How do you grip a surface where exposed aromatic rings sit among charges of both signs? That is the problem posed by this PepSY domain-containing protein from Hyphomicrobiales. An antibody Fv has to cover the greasy side chains while accommodating the arginines and carboxylates around them.

Target: MSRAFVSEGNSVPQVFASADSAESAANLQRAMDGKDYDYEVRPRQRGGYMVARLSKDGTFDSWVEE

Starting Fv: VH: QVQLVQSGAEVKKPGSSVKVSCKASGGTFSYLNISWVRQAPGQGLEWMGWIFVYPDLTNYAQKFQGRVIITADESSNTAYMELNSLKSEDTAVYYCAKGLFVRDSRGRWSYTGAFDIWGQGTMVTVSS VL: DIVLTQTPLSLPVSLGDQASISCRSSQSLLSSNGKNHLHWYLQKPGQSPKLLIYKASDRFSGVPDRFSGSGSGTDFTLKISRVEAEDLGVYFCSQYGRKDVITFGAGTKLELK

Predicted structure:
Amino acid sequence: MSRAFVSEGNSVPQVFASADSAESAANLQRAMDGKDYDYEVRPRQRGGYMVARLSKDGTFDSWVEE
Amino acid sequence: QVQLVQSGAEVKKPGSSVKVSCKASGGTFSYLNISWVRQAPGQGLEWMGWIFVYPDLTNYAQKFQGRVIITADESSNTAYMELNSLKSEDTAVYYCAKGLFVRDSRGRWSYTGAFDIWGQGTMVTVSS
Amino acid sequence: DIVLTQTPLSLPVSLGDQASISCRSSQSLLSSNGKNHLHWYLQKPGQSPKLLIYKASDRFSGVPDRFSGSGSGTDFTLKISRVEAEDLGVYFCSQYGRKDVITFGAGTKLELK
Repeated sequence: MSRAFVSEGNSVPQVFASADSAESAANLQRAMDGKDYDYEVRPRQRGGYMVARLSKDGTFDSWVEE
Repeated sequence: QVQLVQSGAEVKKPGSSVKVSCKASGGTFSYLNISWVRQAPGQGLEWMGWIFVYPDLTNYAQKFQGRVIITADESSNTAYMELNSLKSEDTAVYYCAKGLFVRDSRGRWSYTGAFDIWGQGTMVTVSS
Repeated sequence: DIVLTQTPLSLPVSLGDQASISCRSSQSLLSSNGKNHLHWYLQKPGQSPKLLIYKASDRFSGVPDRFSGSGSGTDFTLKISRVEAEDLGVYFCSQYGRKDVITFGAGTKLELK
């Protein structure tokens, strides 16, 4: 196995059917670690919503997964 | 195992536009983060912007805001960078590059802002 | 934007020397989560850049252990314990920070005396 191929794209972001369900998921995440991260609901161009996990300085860190 | 192959060199006149392609293979294109980075002859590296393919979400460096458009076509596994209103100062090699995600201590795939795979580069020359 | 200042801009060496390259950030790169998003690349003549070190000190897969990165906050160092011919080229640091902006240092050319 080549070490030049670090695991990439193994993240499977959760896609929510509505902004309301995405915001509910964001609120759950805030309750767990909102002292360490901020959360934003972001629309997907092809439909649905995703939740971005941001460092406190606003820098994108990761997508909320299932 | 991801590979990025870019379109060929271009010669353009000032005021025109260029669209450089970056075809990905060997991974799942939808999960990629693709950046565009340029390098003028004999100069350093300059980040232009990135796209997250799956959400079709872009971010651009302030210098290029309003002139650059980064897109992705999932049906062809190809990302594009279009630069408008070209000037001689835009003469450079343009690279596409894949963002690196690493597993953090909580098991999340965290974006590092590092580029682990680079395309071969596309020379764009802007001259009268 | 965060400015990265590399020193020296040119570093002449003999093969087998230890080399040390500095990258200084205009603002702390240490995130609230303890991460330093500071990365090092080597670009050989006529080639695309290649990743060496990410997150200040993590060696990328396939990179020889003679390369090491260190530092936190504003001051970062790349060291090469024994320079080999294939190590010659231009070294860039880069950072990822506020507003998801990525910037590069101006580069340090590692070249033979």

Binder residues are marked HC or LC for heavy or light chain, and unmarked residues belong to the target. Numbering runs sequentially along each chain. All structures and binding changes here are computed, not measured. Each mutant is compared with the template, meaning the best design so far.

First, LC S32N, LC S61G and LC D100E together. Predicted effect: unfavorable for binding. LC Asn32 gains a hydrogen bond to the Asp36 backbone, while LC position 61 only grazes the target's N-terminus either way. LC Glu100 keeps the aspartate's hydrogen bond to the Phe60 backbone, and adds packing against Thr59 and Phe60 and a salt bridge to Arg42. However, the hydrogen bonds from LC Asn33 to Ser55 and from LC Gly97 to Thr59 disappear. These losses may outweigh the gains, though no single replacement can be blamed.

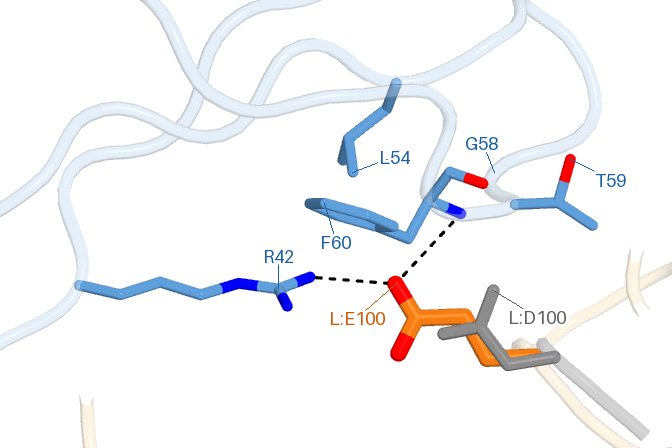
LC D100E near Arg42, Thr59 and Phe60, with the old side chain gray, the new one orange and target residues blue. Each close-up shows one of several predicted models, with close polar atoms joined by dashes; the discussion ignores those that don't recur across predictions.

The HC D56Y mutant is predicted to be less able to bind. In the template, this CDR-H2 aspartate rests against Gln45. With tyrosine there is no reliable bound structure, so there are no new contacts to interpret. A small acid plausibly suits a stretch containing Arg44 and Arg46 better than a bulky ring does.

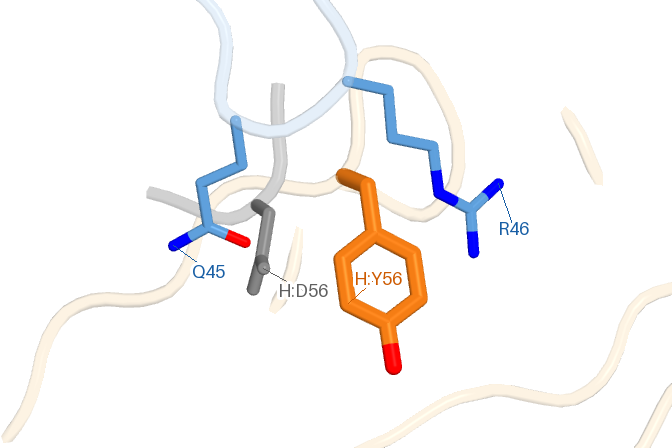
HC D56Y beside Gln45 and Arg46.

If LC D100Q is made, the Fv is expected to bind worse. The CDR-L3 aspartate hydrogen-bonds to the Phe60 backbone, whereas the glutamine mutant cannot be placed with confidence. Glutamine, like the earlier glutamate, is one methylene longer, which hints that this backbone contact prefers a short side chain.

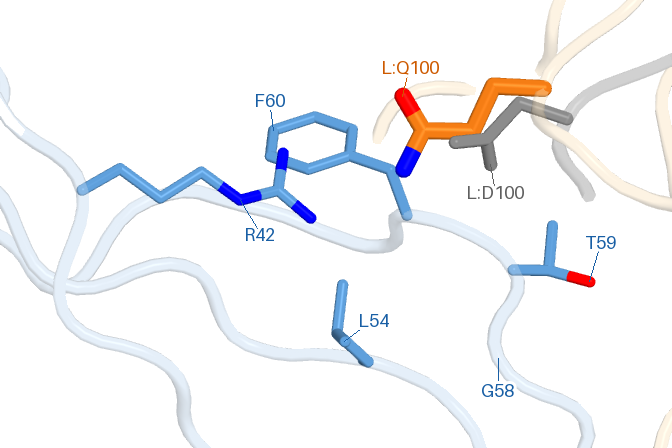
LC D100Q with Arg42, Thr59 and Phe60.

Here HC D56Y, LC S61G and LC Y96E together lower predicted binding sharply. In the template, LC Tyr96 lies against Thr59 and hydrogen-bonds to the Phe60 backbone, a double job that glutamate would probably do poorly. But the mutant gives no trustworthy pose, and HC D56Y is already unfavorable alone, so the large drop cannot be assigned to LC Y96E.

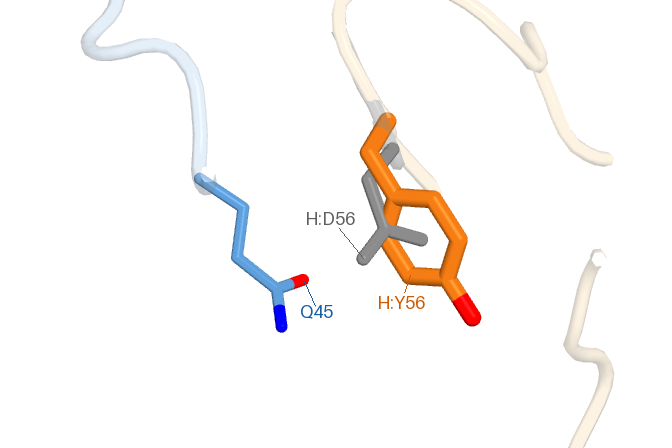
HC D56Y near Gln45, with the mutant laid onto the template's pose.

When HC L100Y is introduced into the template, predicted binding holds about steady. The CDR-H3 leucine sits against Val6, which the tyrosine only brushes. That contact near the target's N-terminus seems to matter little, and leucine stays.

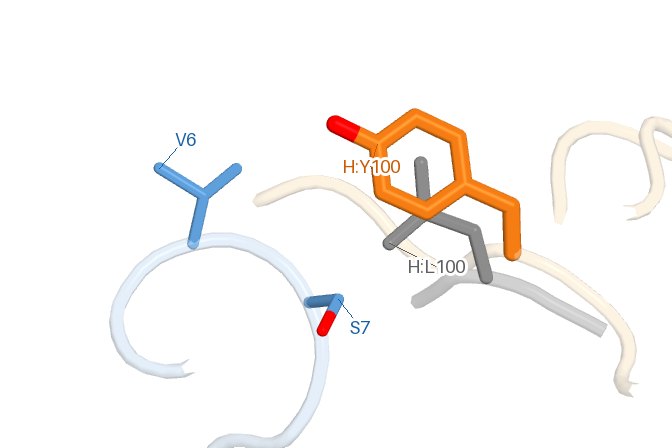
HC L100Y next to Val6 and Ser7.

Next, LC F60Y. Predicted effect: roughly neutral. Neither ring at this CDR-L2 position makes a persistent target contact in this comparison, so the added hydroxyl has no evident partner. The template is unchanged.

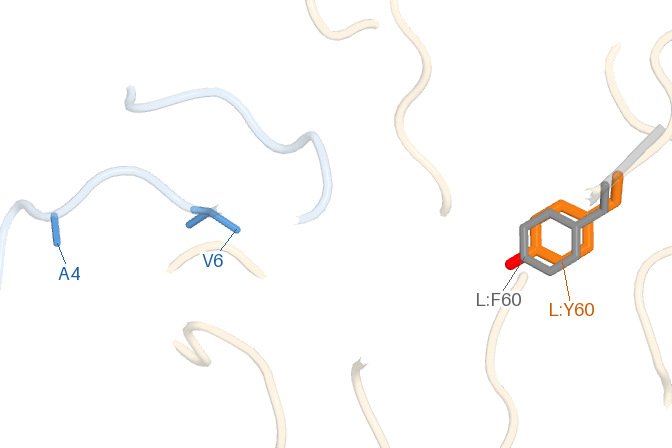
LC F60Y with Ala4 and Val6.

The HC W109H mutant is predicted to be better able to bind, and it becomes the template. Histidine keeps the tryptophan's CDR-H3 packing against Asn10 and Ser11, and also contacts Glu65 and hydrogen-bonds to it. Elsewhere, HC Tyr54 picks up Pro13, while HC Arg106 loses its salt bridge to Asp36. The likely advantage is that a compact, polar ring can both lie against the polar loop and donate a hydrogen bond to the carboxylate.

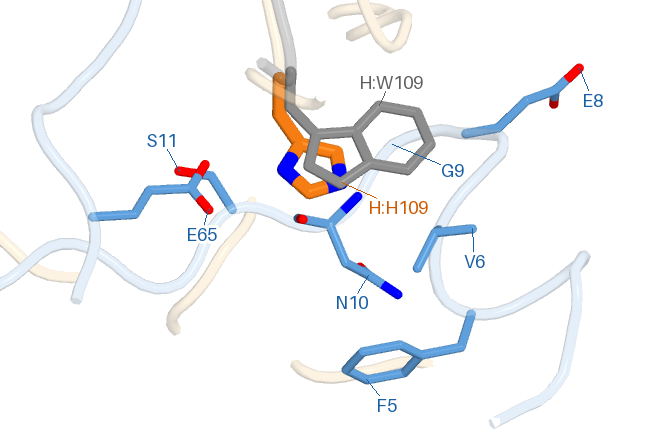
HC W109H among Asn10, Ser11 and Glu65.

If HC L57Q is made, the Fv is expected to bind better, and this replacement is carried forward too. The CDR-H2 leucine touches Arg42 and Trp63, while glutamine keeps only Trp63. The gains are elsewhere: HC Tyr31 meets Asn10, HC Asp104 pairs with Arg53, and HC Arg108 trades its Asp33 salt bridge for a hydrogen bond to Gln29. HC Asp56 lets go of Gln45. An amide may be a better neighbor for Arg42 than a hydrocarbon, but the local contacts alone do not explain the improvement.

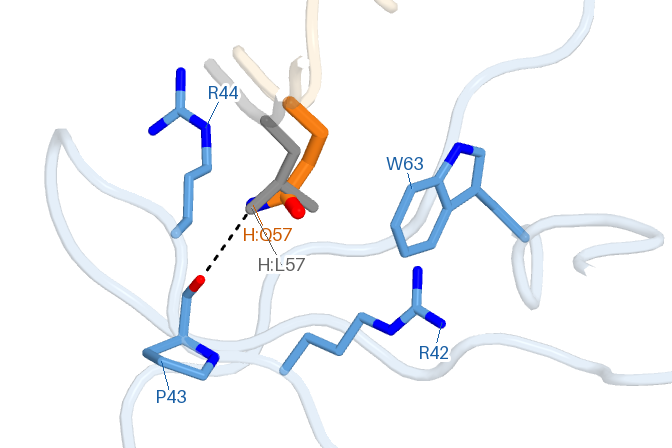
HC L57Q beside Arg42 and Trp63.

Here HC Y54I raises predicted binding and joins the template. The CDR-H2 tyrosine contacts Pro13 and Val15. Isoleucine gives up Val15, keeps Pro13 and the backbone hydrogen bond to Arg44, and packs against Arg44 and Met50. HC Asp56 regains Gln45, while LC Lys35 moves away from the like charge of Arg53 and LC Phe60 loses a contact with Val6. A shorter, branched hydrocarbon appears to fit well against the methionine and the arginine's aliphatic stem.

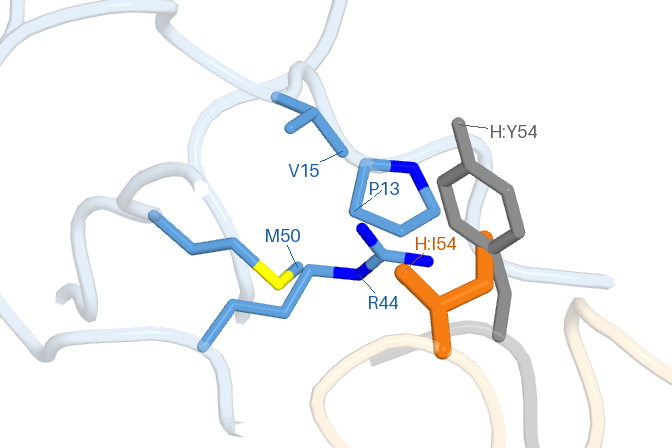
HC Y54I with Pro13, Val15, Arg44 and Met50.

When HC F101L is introduced, predicted binding declines. The CDR-H3 phenylalanine rests on Ser11, whereas leucine finds no lasting contact and the pose shifts. HC Asp104 loses Arg53, and HC Arg108 leaves Gln29 and Ser62 and pairs with Asp33 again. The ring probably helps position the whole loop, so this conservative-looking replacement has a long reach.

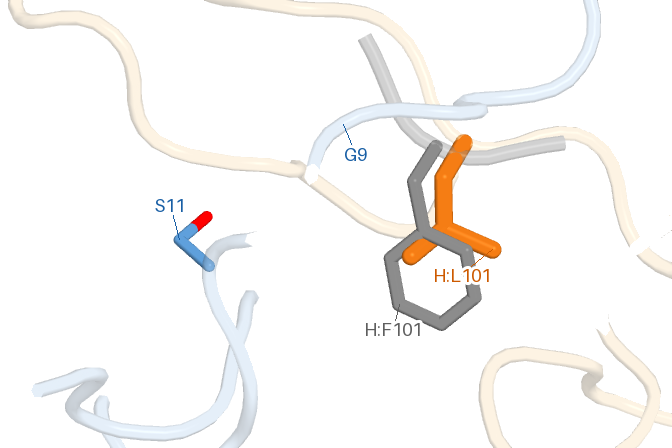
HC F101L near Gly9 and Ser11.

Now HC D104E, LC D100N and LC V101I together. Predicted effect: favorable, and all three enter the template. HC Glu104 keeps the salt bridge to Arg53, although it lies near the like charge of Asp61. LC Asn100 keeps the hydrogen bond to the Phe60 backbone but no longer packs against that residue, and LC position 101 has no stable target contact before or after. Salt bridges form from HC Glu74 to Arg44 and from LC Lys35 to Asp61, though that lysine again approaches Arg53 and HC Ser110 loses its hydrogen bond to Asp61. The new charge pairing may explain the gain, but the credit cannot be divided. Asparagine's acceptance is at least consistent with length mattering more than charge at LC position 100.

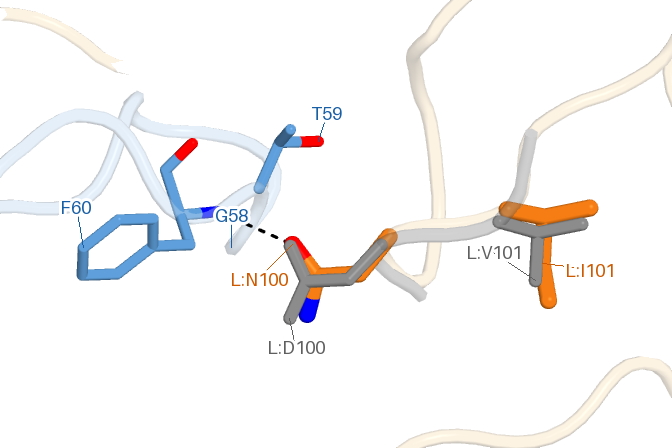
LC D100N and LC V101I with Gly58, Thr59 and Phe60.

The HC Y31R mutant is predicted to be less able to bind. The CDR-H1 tyrosine lies on Val12 and Pro13. Arginine keeps Val12, forms a salt bridge with Glu8 and hydrogen-bonds to the backbone of Gly9 and Asn10. But the pose shifts, bringing CDR-H2 to Asn10 while HC Phe52 loses Trp63 and HC Ile54 loses Arg44 and Met50. New polar contacts on a loop, which must compete with water, apparently do not repay the lost packing on the strands.

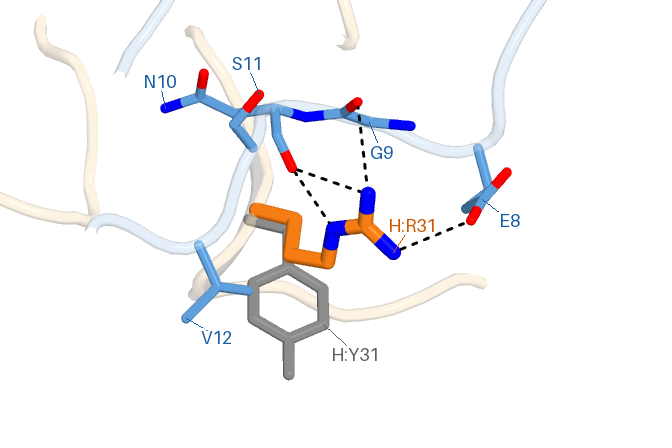
HC Y31R with Glu8, Gly9, Asn10 and Val12, with the template laid onto the mutant's pose.

If HC P55L is made, the Fv is expected to bind about equally well. Both residues cover Met50 and Trp63 from CDR-H2, with leucine touching Arg42 in place of Arg44. As the pose shifts, HC Ile54 exchanges packing against Arg44 for a backbone hydrogen bond, HC Asp56 loses Gln45 and HC Glu74 loses Arg44. Keeping the hydrophobic pair covered may be what makes this shift tolerable. Proline stays.

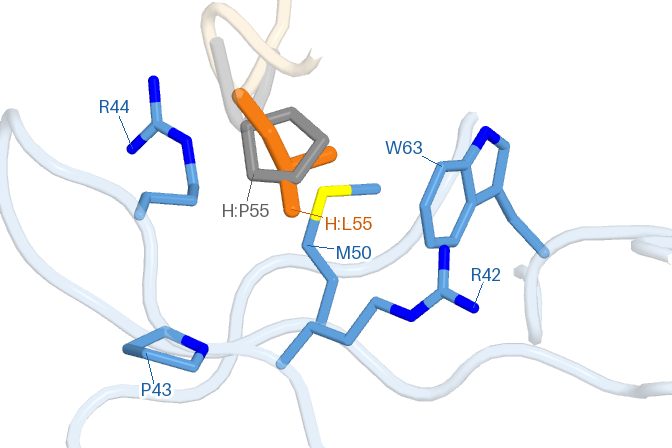
HC P55L among Arg42, Arg44, Met50 and Trp63.

Here HC I54F lowers predicted binding. Phenylalanine retains the isoleucine's contacts with Arg44 and Met50, and adds Pro13, Val15 and a backbone hydrogen bond to Arg44. LC Ser32 also meets Lys56. However, HC Tyr31 loses Pro13, and both HC Pro55 and HC Glu74 lose Arg44. Since isoleucine also outperforms tyrosine, an aromatic ring here seems to make its contacts at its neighbors' expense.

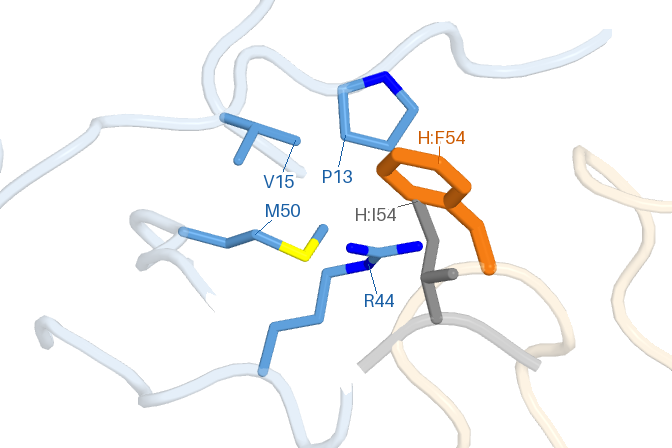
HC I54F with Pro13, Val15, Arg44 and Met50.

When HC Y31F is introduced, predicted binding is essentially unchanged. Phenylalanine lies on Val12 and Pro13 just as tyrosine does, suggesting that the ring does the work and the hydroxyl is dispensable. The template keeps tyrosine.

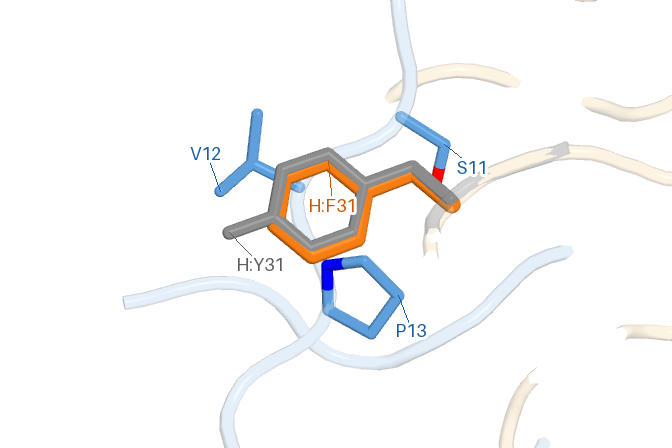
HC Y31F beside Ser11, Val12 and Pro13.

Then LC S32K. Predicted effect: about neutral, so serine stays. The CDR-L1 serine skims Asp36 and Lys56, and lysine likewise only skims the target's Lys35 and Lys56, forming no salt bridge. In CDR-L3, the backbone hydrogen bond to Thr59 passes from LC Gly97 to LC Lys99, and LC Asn100 gains contact with Thr59. This looks like an even trade around a replacement at the rim.

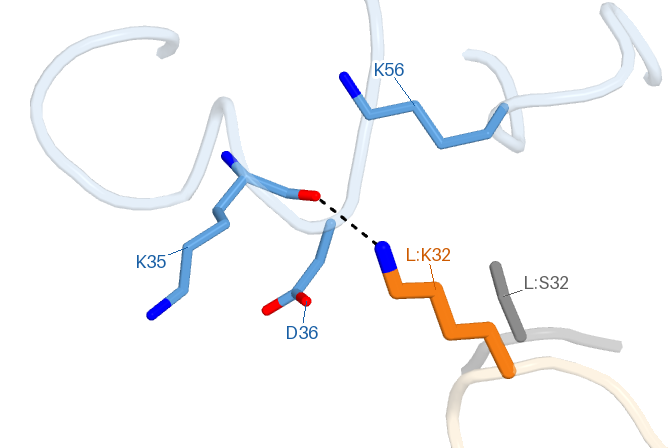
LC S32K near the target's Lys35, Asp36 and Lys56.

The best design overall carries HC Y54I, HC L57Q, HC D104E, HC W109H, LC D100N and LC V101I. It is predicted to bind far better than the starting Fv, with a confidently modeled interface.

Final Fv: VH: QVQLVQSGAEVKKPGSSVKVSCKASGGTFSYLNISWVRQAPGQGLEWMGWIFVIPDQTNYAQKFQGRVIITADESSNTAYMELNSLKSEDTAVYYCAKGLFVRESRGRHSYTGAFDIWGQGTMVTVSS VL: DIVLTQTPLSLPVSLGDQASISCRSSQSLLSSNGKNHLHWYLQKPGQSPKLLIYKASDRFSGVPDRFSGSGSGTDFTLKISRVEAEDLGVYFCSQYGRKNIITFGAGTKLELK

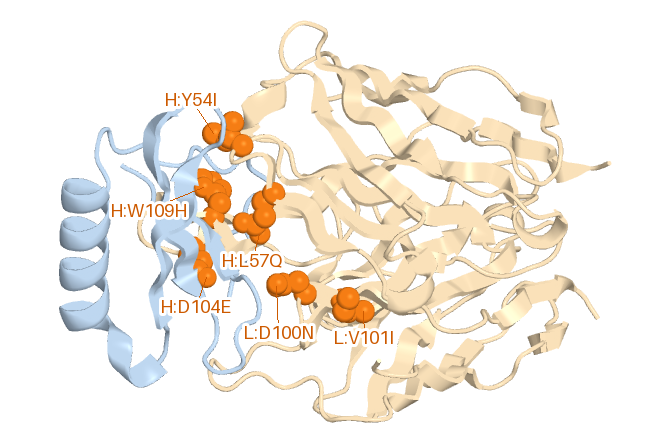
The final complex, with the target pale blue, the binder pale orange and side chains that differ from the start as orange spheres.

So what does this target want? The predictions favor close hydrophobic cover of Met50, Phe60 and Trp63, supplied by HC Phe52, HC Ile54, HC Pro55 and HC Tyr111. HC position 54 prefers a branched aliphatic side chain, and HC position 55 accepts proline or leucine. Along the target's N-terminal loop, they favor aromatic rings at HC positions 31 and 101, plus a histidine at HC position 109 that also reaches Glu65.

Around that packing, the favored design gives the arginines polar partners: HC Gln57 ends up hydrogen-bonded to Arg42, framework HC Glu74 pairs with Arg44 and Arg46, and HC Glu104 pairs with Arg53. The Phe60 backbone is held by LC Tyr96 and a short hydrogen-bonding side chain at LC position 100.

The predictions argue against rings at HC position 54, tyrosine at HC position 56, arginine at HC position 31, leucine at HC position 101 and longer side chains at LC position 100. Be wary of any replacement that gains contacts for itself while pulling other residues off theirs.